# Editing a minibinder against holo-[acyl-carrier-protein] synthase

The target is holo-[acyl-carrier-protein] synthase from Aliivibrio fischeri.

Target sequence: MAIVGLGTDIAEIERVEKALSRSGDAFAERILSQSEFEIYQELKQKGRFLAKRFAAKEAASKALGTGIAHGVTFHDFTISNDENGKPMLTLSGKALELSQKSHIANIHLTISDERHYAVATVIFES

Starting binder: GPANDADYTPEELRERTKKFLKNAAALEEILQAIRKRAKESGTDAKAVVAQIRQMYVNEVAKDSKKSAKRVAEWFAKQ

This is the structural model for those sequences.
Amino acid sequence: MAIVGLGTDIAEIERVEKALSRSGDAFAERILSQSEFEIYQELKQKGRFLAKRFAAKEAASKALGTGIAHGVTFHDFTISNDENGKPMLTLSGKALELSQKSHIANIHLTISDERHYAVATVIFES
Amino acid sequence: GPANDADYTPEELRERTKKFLKNAAALEEILQAIRKRAKESGTDAKAVVAQIRQMYVNEVAKDSKKSAKRVAEWFAKQ
């Protein structure tokens, strides 16, 4: 096994809430895939949910080596939960293409948060 | 956002460090799973575990060198 990449990001929940207040759901739609946006619409703590997804997708893009750049977008990443509630990361579009070229076979994702910050780490393993 | 220790108040730095340490603890659960898989395959995970820990420290350092130092010290005790 080999480590292809690791990325970590920290997001301040209040800054995400301010951005959401200014731009409304359009801001969330830029970050969230359609399935994530449908969940988001029903939540009370929309800012916290969005901050976690933002941090996770920034971390994933860093782990690819691109950031959100070079054709890689936030919509290339979808976070969901397995039957045990464990967060899972699915790639599509350019991110999927790059992961296949790098022979990524395993994705590890951890998300930690509390009142003020969300921190996410993504590891890509071949 | 701020990318340097000097940009944070002491309280902000303390809180960020706590969150990076909490995320490091969650990462240790991933490292345990990697060790188990390596053992089941008859391989050694020491180099990969050390690599992951260092890569995480390097990522934290992009946000805060003081936080990264605390995380590295924490990993050394694990």

All structures and outcomes here are computed, and none has been confirmed by experiment.

## E15A + R16M

In helix 1 of the starting binder, the first baseline, E15 grazes target H116 and Y117, and R16 rests on target I10 and Y117. Which direction does binding move with E15A + R16M?

Prediction: Nowhere; it stays about flat. M16 covers the same two residues, suggesting that this contact needs no positive charge.

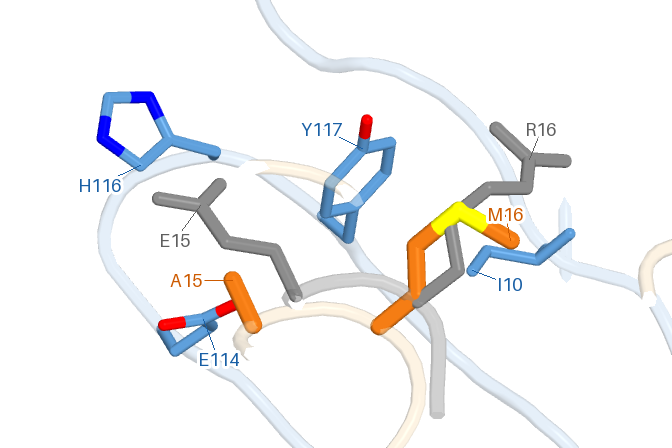
E15A and R16M near target I10, H116 and Y117, with old side chains gray, new ones orange and target residues blue. These views use one predicted model apiece and draw its polar contacts as dashes; some don't hold up in repeat predictions, and the text doesn't count them.

## Y56F + E59S + D63Y

On binder helix 2, Y56 lies against target L6, T8 and T121, E59 covers target L6 through T8, and D63 just reaches target I10. Would these edits help or hurt the interaction?

Prediction: Help, and this becomes the baseline. F56 keeps its partners and S59 loosens its contact, while Y63 hydrogen-bonds to target D9 and K62 and leans on D9 and I10. That added reach may contribute, but no edit is isolated.

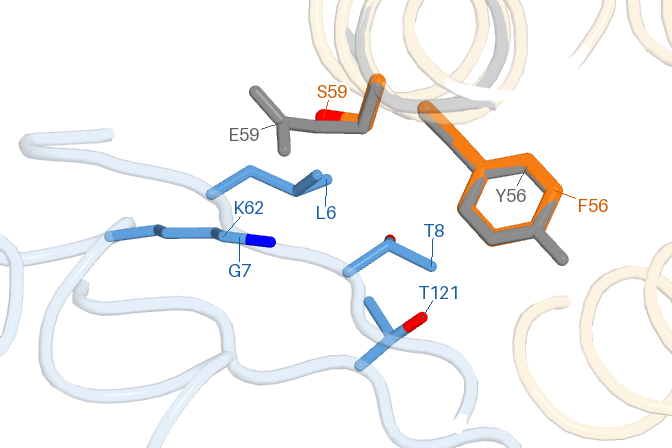
Y56F and E59S near target L6, G7, T8 and T121.

## N23A + M55A + Y63D

Binder N23, on helix 1, hydrogen-bonds to target S112, T121 and the V119 backbone. M55 covers target I3, G5 and L6, and Y63 engages target D9, I10 and K62. Would you keep this variant or drop it?

Prediction: Either way; binding hardly shifts, and the baseline stays. A23 makes only faint contact, A55 retains target L6 alone, and D63 disengages. The contacts do not explain why these losses cost so little.

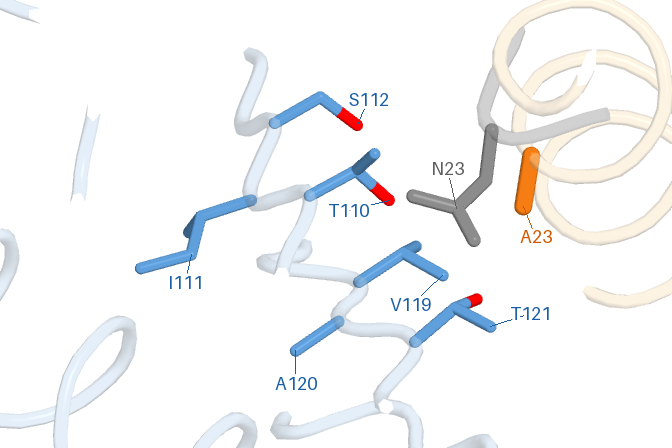
N23A near target S112, V119 and T121.

## K22H + I52R + M55H

Binder K22 touches target S112 and forms a salt bridge with target E114, while I52 and M55 both meet target I3. Which way does binding move with these edits?

Prediction: Sharply downward, with no reliable placement of the binder. Charged or polar groups may be poor neighbors for the nonpolar target I3, though losing the salt bridge could also matter.

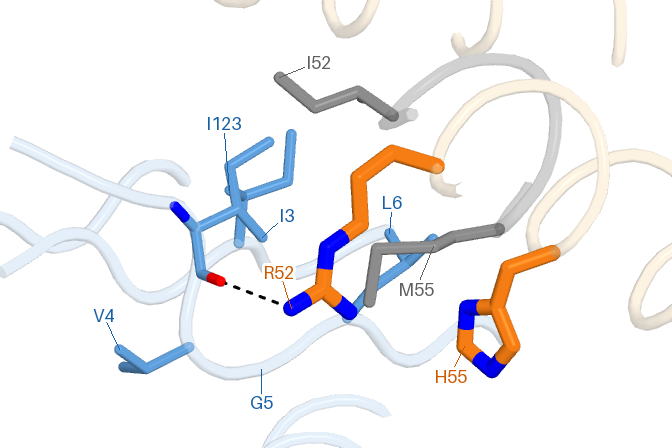
I52R and M55H near target I3, G5 and L6.

## N23Q + T43Y

Binder N23 bonds with target S112, V119 and T121. In the binder's loop, T43 nestles against target M1 and hydrogen-bonds to its backbone. Would N23Q + T43Y help or hurt?

Prediction: Hurt, badly. Both new residues keep those partners, although binder A38 leaves target M1 and binder K22 leaves target S112. The loop may accommodate a bulky ring poorly, but the contacts offer no clear cause.

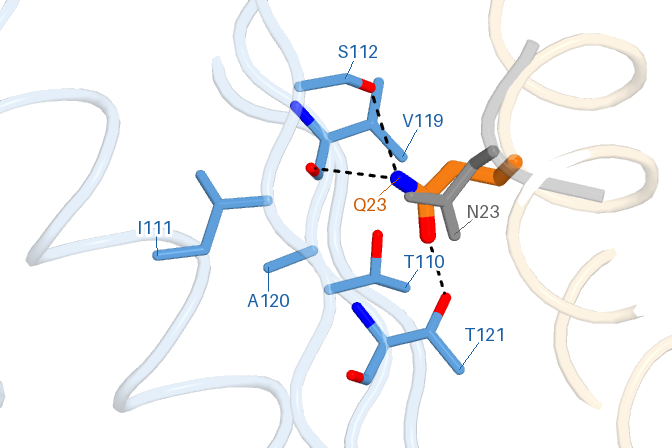
N23Q near target S112, V119, A120 and T121.

## Y63F

This edit removes the hydroxyl from binder Y63, which hydrogen-bonds to target D9 and K62. Would you keep the variant or drop it?

Prediction: Either way; binding holds, and Y63 stays. F63 loses both bonds but still lies against target D9 and I10, so the hydroxyl appears to add little.

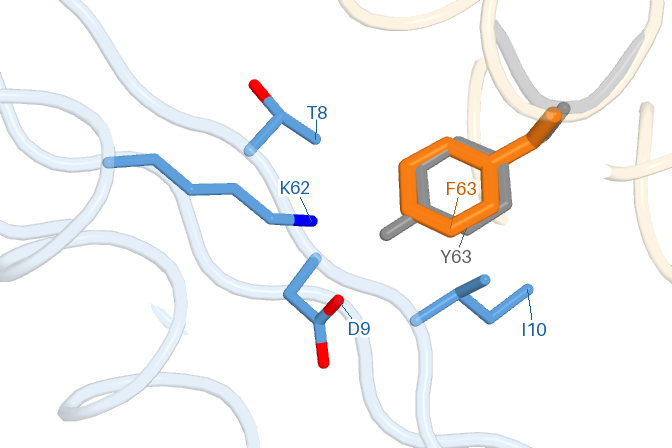
Y63F near target D9, I10 and K62.

## I52V + F56Y

On binder helix 2, I52 contacts target I3, and F56 contacts target L6, T8 and T121. Which direction does binding take with I52V + F56Y?

Prediction: Upward, and both edits enter the baseline. Their partners are unchanged, but binder I34 gains target I3, and binder S41 and Y63 bond to the target backbone at M1 and T8, respectively. The helices may settle more snugly, through either edit or both.

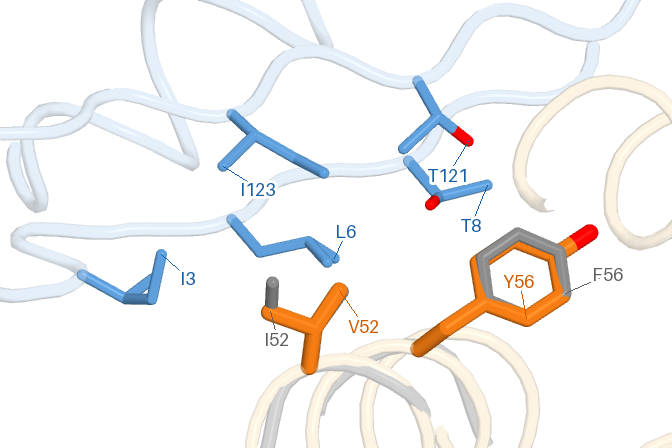
I52V and F56Y near target I3, L6, T8 and T121.

## Y8W

Binder Y8 sits in a loop with no lasting target contact. Would the larger ring of Y8W help or hurt?

Prediction: Neither, really. W8 also finds no steady partner, probably because this position lies outside the interface.

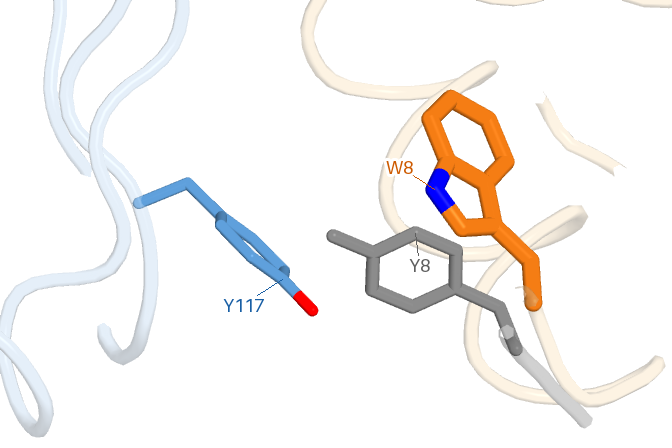
Y8W with target Y117.

## A26G + T43L

Binder A26, on helix 1, sits against target T110, and T43 bonds to the backbone of target M1. Is this variant one to keep or drop?

Prediction: Drop it; binding suffers greatly, and no dependable bound structure emerges. Glycine may destabilize the helix, and leucine lacks threonine's hydrogen-bonding hydroxyl. Either could be responsible.

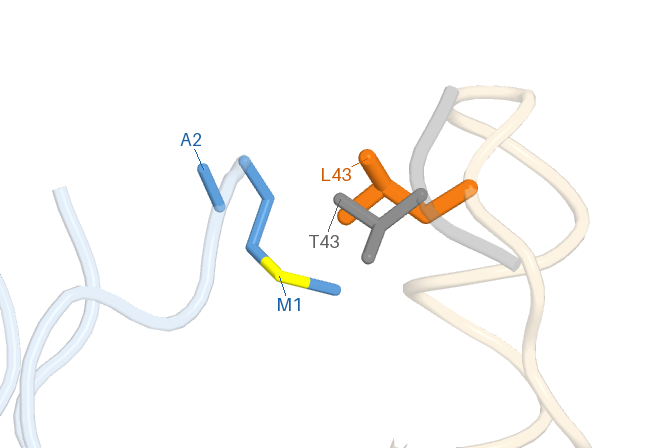
T43L near target M1 and A2, with the old binder overlaid on the new pose.

## A38M + Y56L + Y63W

Binder A38 touches target M1, Y56 covers target L6, T8 and T121, and Y63 engages target T8 through I10 and K62. Where does binding go with these edits?

Prediction: Steeply downward, leaving the binder's position uncertain. Removing one ring and enlarging another may spoil the fit of helix 2 along the target strand, but the three effects cannot be separated.

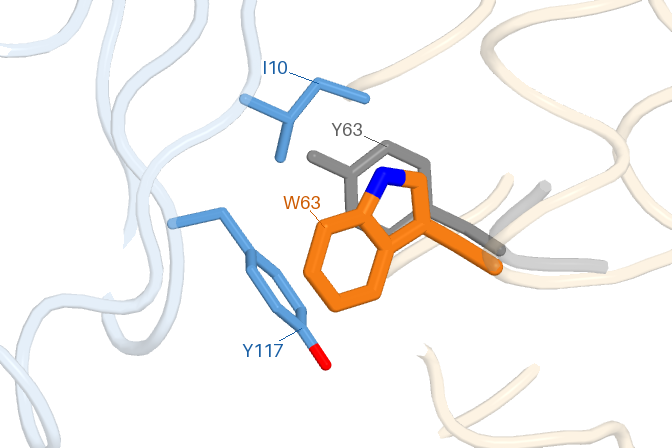
Y63W with target I10 and Y117, the old binder overlaid on the new pose.

## I34V

On binder helix 1, I34 fits against target I3, H108 and I123. Would trimming it to valine help or hurt?

Prediction: Neither, really. V34 retains only target H108, so the other two contacts seem dispensable.

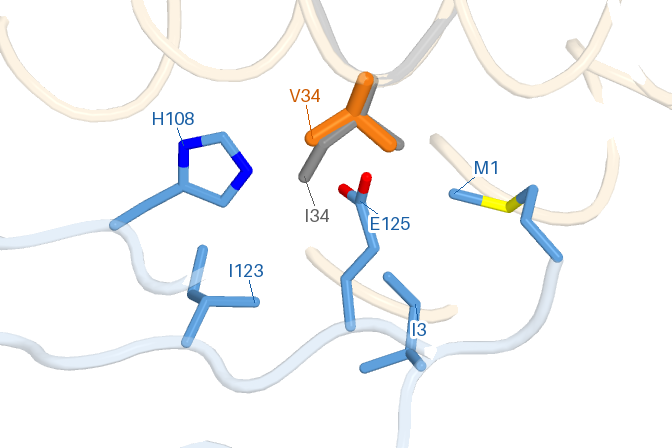
I34V near target I3, H108 and I123.

## R16V + A26M

Binder R16 lies across target I10 and Y117, and A26 meets target T110. Would you keep or drop R16V + A26M?

Prediction: Either way; binding is much the same, and the baseline stands. V16 keeps both partners, and M26 extends to target S112, which loses its hydrogen bond to binder N23. Gain and loss may cancel.

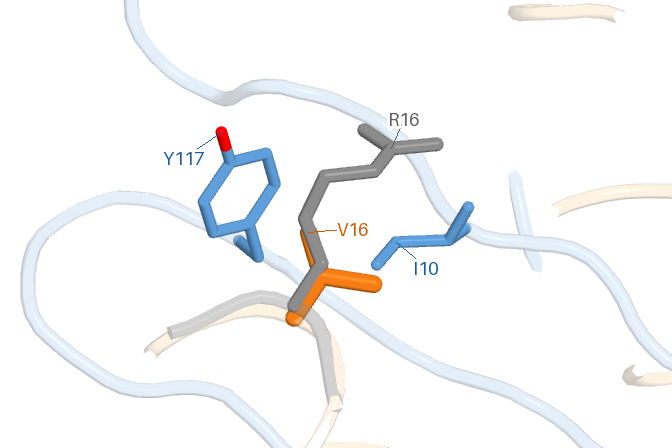
R16V near target I10 and Y117.

## K19A

Binder K19, on helix 1, touches target E114 and Y117 and forms a salt bridge with the former. Which direction does binding move with K19A?

Prediction: Upward, making this the baseline. A19 still touches target E114, and binder K18 takes over the salt bridge. That bridge also appears in variants that bring no gain, so alanine's small size or preference for helices may matter more.

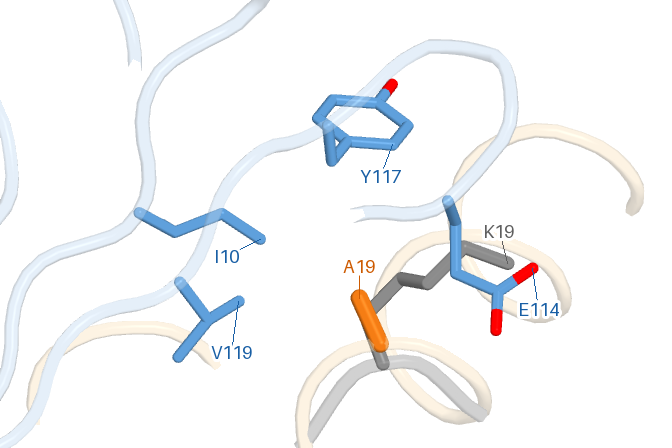
K19A near target E114 and Y117.

## N23Q + R35K

Binder N23 hydrogen-bonds to target S112, V119 and T121, while R35, farther along helix 1, has no stable target partner. Would N23Q + R35K help or hurt?

Prediction: Neither, really. Q23 preserves the bonds, and K35 stays uninvolved. This points toward T43Y as the trouble in N23Q + T43Y, although the baselines differ.

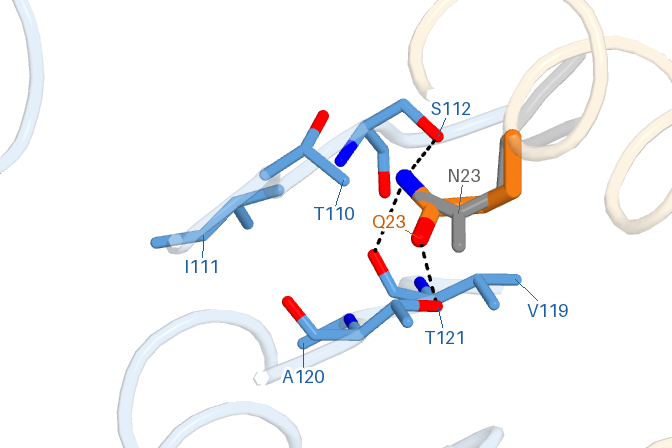
N23Q near target T110, S112, V119 and T121.

## R16V + A38M + S41M

Binder R16 rests on target I10 and Y117, while A38 and S41, late in helix 1, touch target M1. Would you keep this variant or drop it?

Prediction: Either way; binding barely moves, so the baseline remains. V16 and M38 hold their contacts, while M41 lets go. Tolerance of A38M here suggests that the helix 2 edits drive the loss in A38M + Y56L + Y63W.

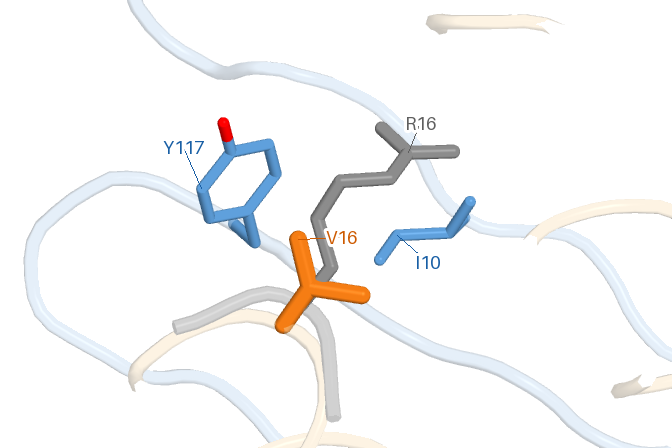
R16V beside target I10 and Y117.

## S41I

Binder S41 offers target M1 a small polar side chain. Which way does binding move with the nonpolar S41I?

Prediction: Nowhere; it stays about level. I41 has no persistent target contact, again suggesting that this position contributes little.

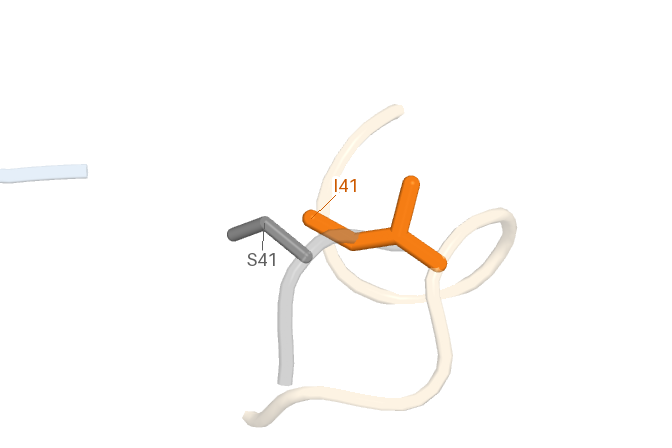
S41I with the old binder overlaid on the new pose and no target residue near enough to draw.

## I30Y + R37E

On binder helix 1, I30 contacts target H108 and T110, while R37 touches target N106 and forms a salt bridge with target E125. Would I30Y + R37E help or hurt?

Prediction: Hurt. The binder shifts, Y30 trades target H108 for a hydrogen bond to the target L109 backbone, and E37 disengages. Repulsion from target E125 is a plausible cause, as is the tyrosine's bulk.

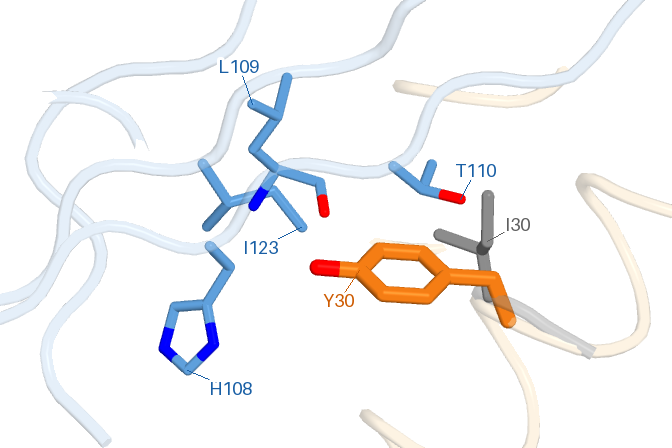
I30Y near target H108, L109 and T110, with the old binder overlaid on the new pose.

## What does this target want from a binder?

The best design carries K19A + I52V + E59S + D63Y. Its interface is modelled with confidence, and it is predicted to bind far better than the start.

Final binder: GPANDADYTPEELRERTKAFLKNAAALEEILQAIRKRAKESGTDAKAVVAQVRQMYVNSVAKYSKKSAKRVAEWFAKQ

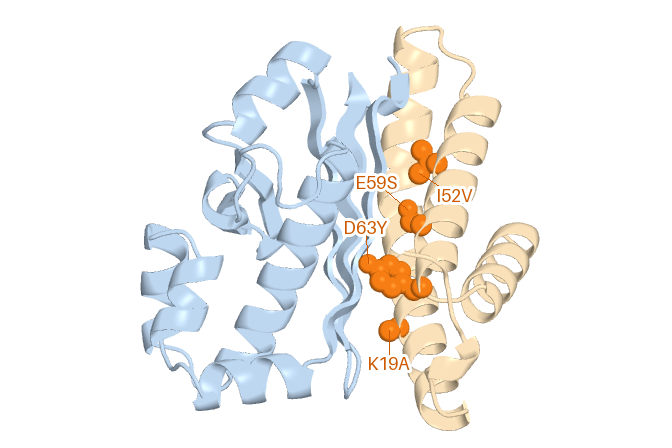
The final complex, with the target pale blue, the binder pale orange and side chains that differ from the start as orange spheres.

The predictions favor two helices laid along the target's strands. On helix 1, they favor nonpolar F20, A26, I30 and I34 against target I10, V119, T110, H108 and I123, and a small residue at 19. Positive K18 and R37 complement target E114 and E125. Binder N23 supplies hydrogen bonds but appears replaceable, as do the residues at 8, 16 and 41.

On helix 2, the favored combination has nonpolar V48, V52 and M55 around target I3, a ring at 56 against target T8 and T121, serine at 59, and tyrosine or phenylalanine at 63 against target D9 and I10. The loop is best left with T43 beside target M1.

The predictions argue against bulky replacements at binder position 43, charged or polar groups at 52 and 55, glycine at 26, Y56L with Y63W, and I30Y with a charge reversal at 37. Each caution comes from combined edits, so the blame on any single one remains an inference.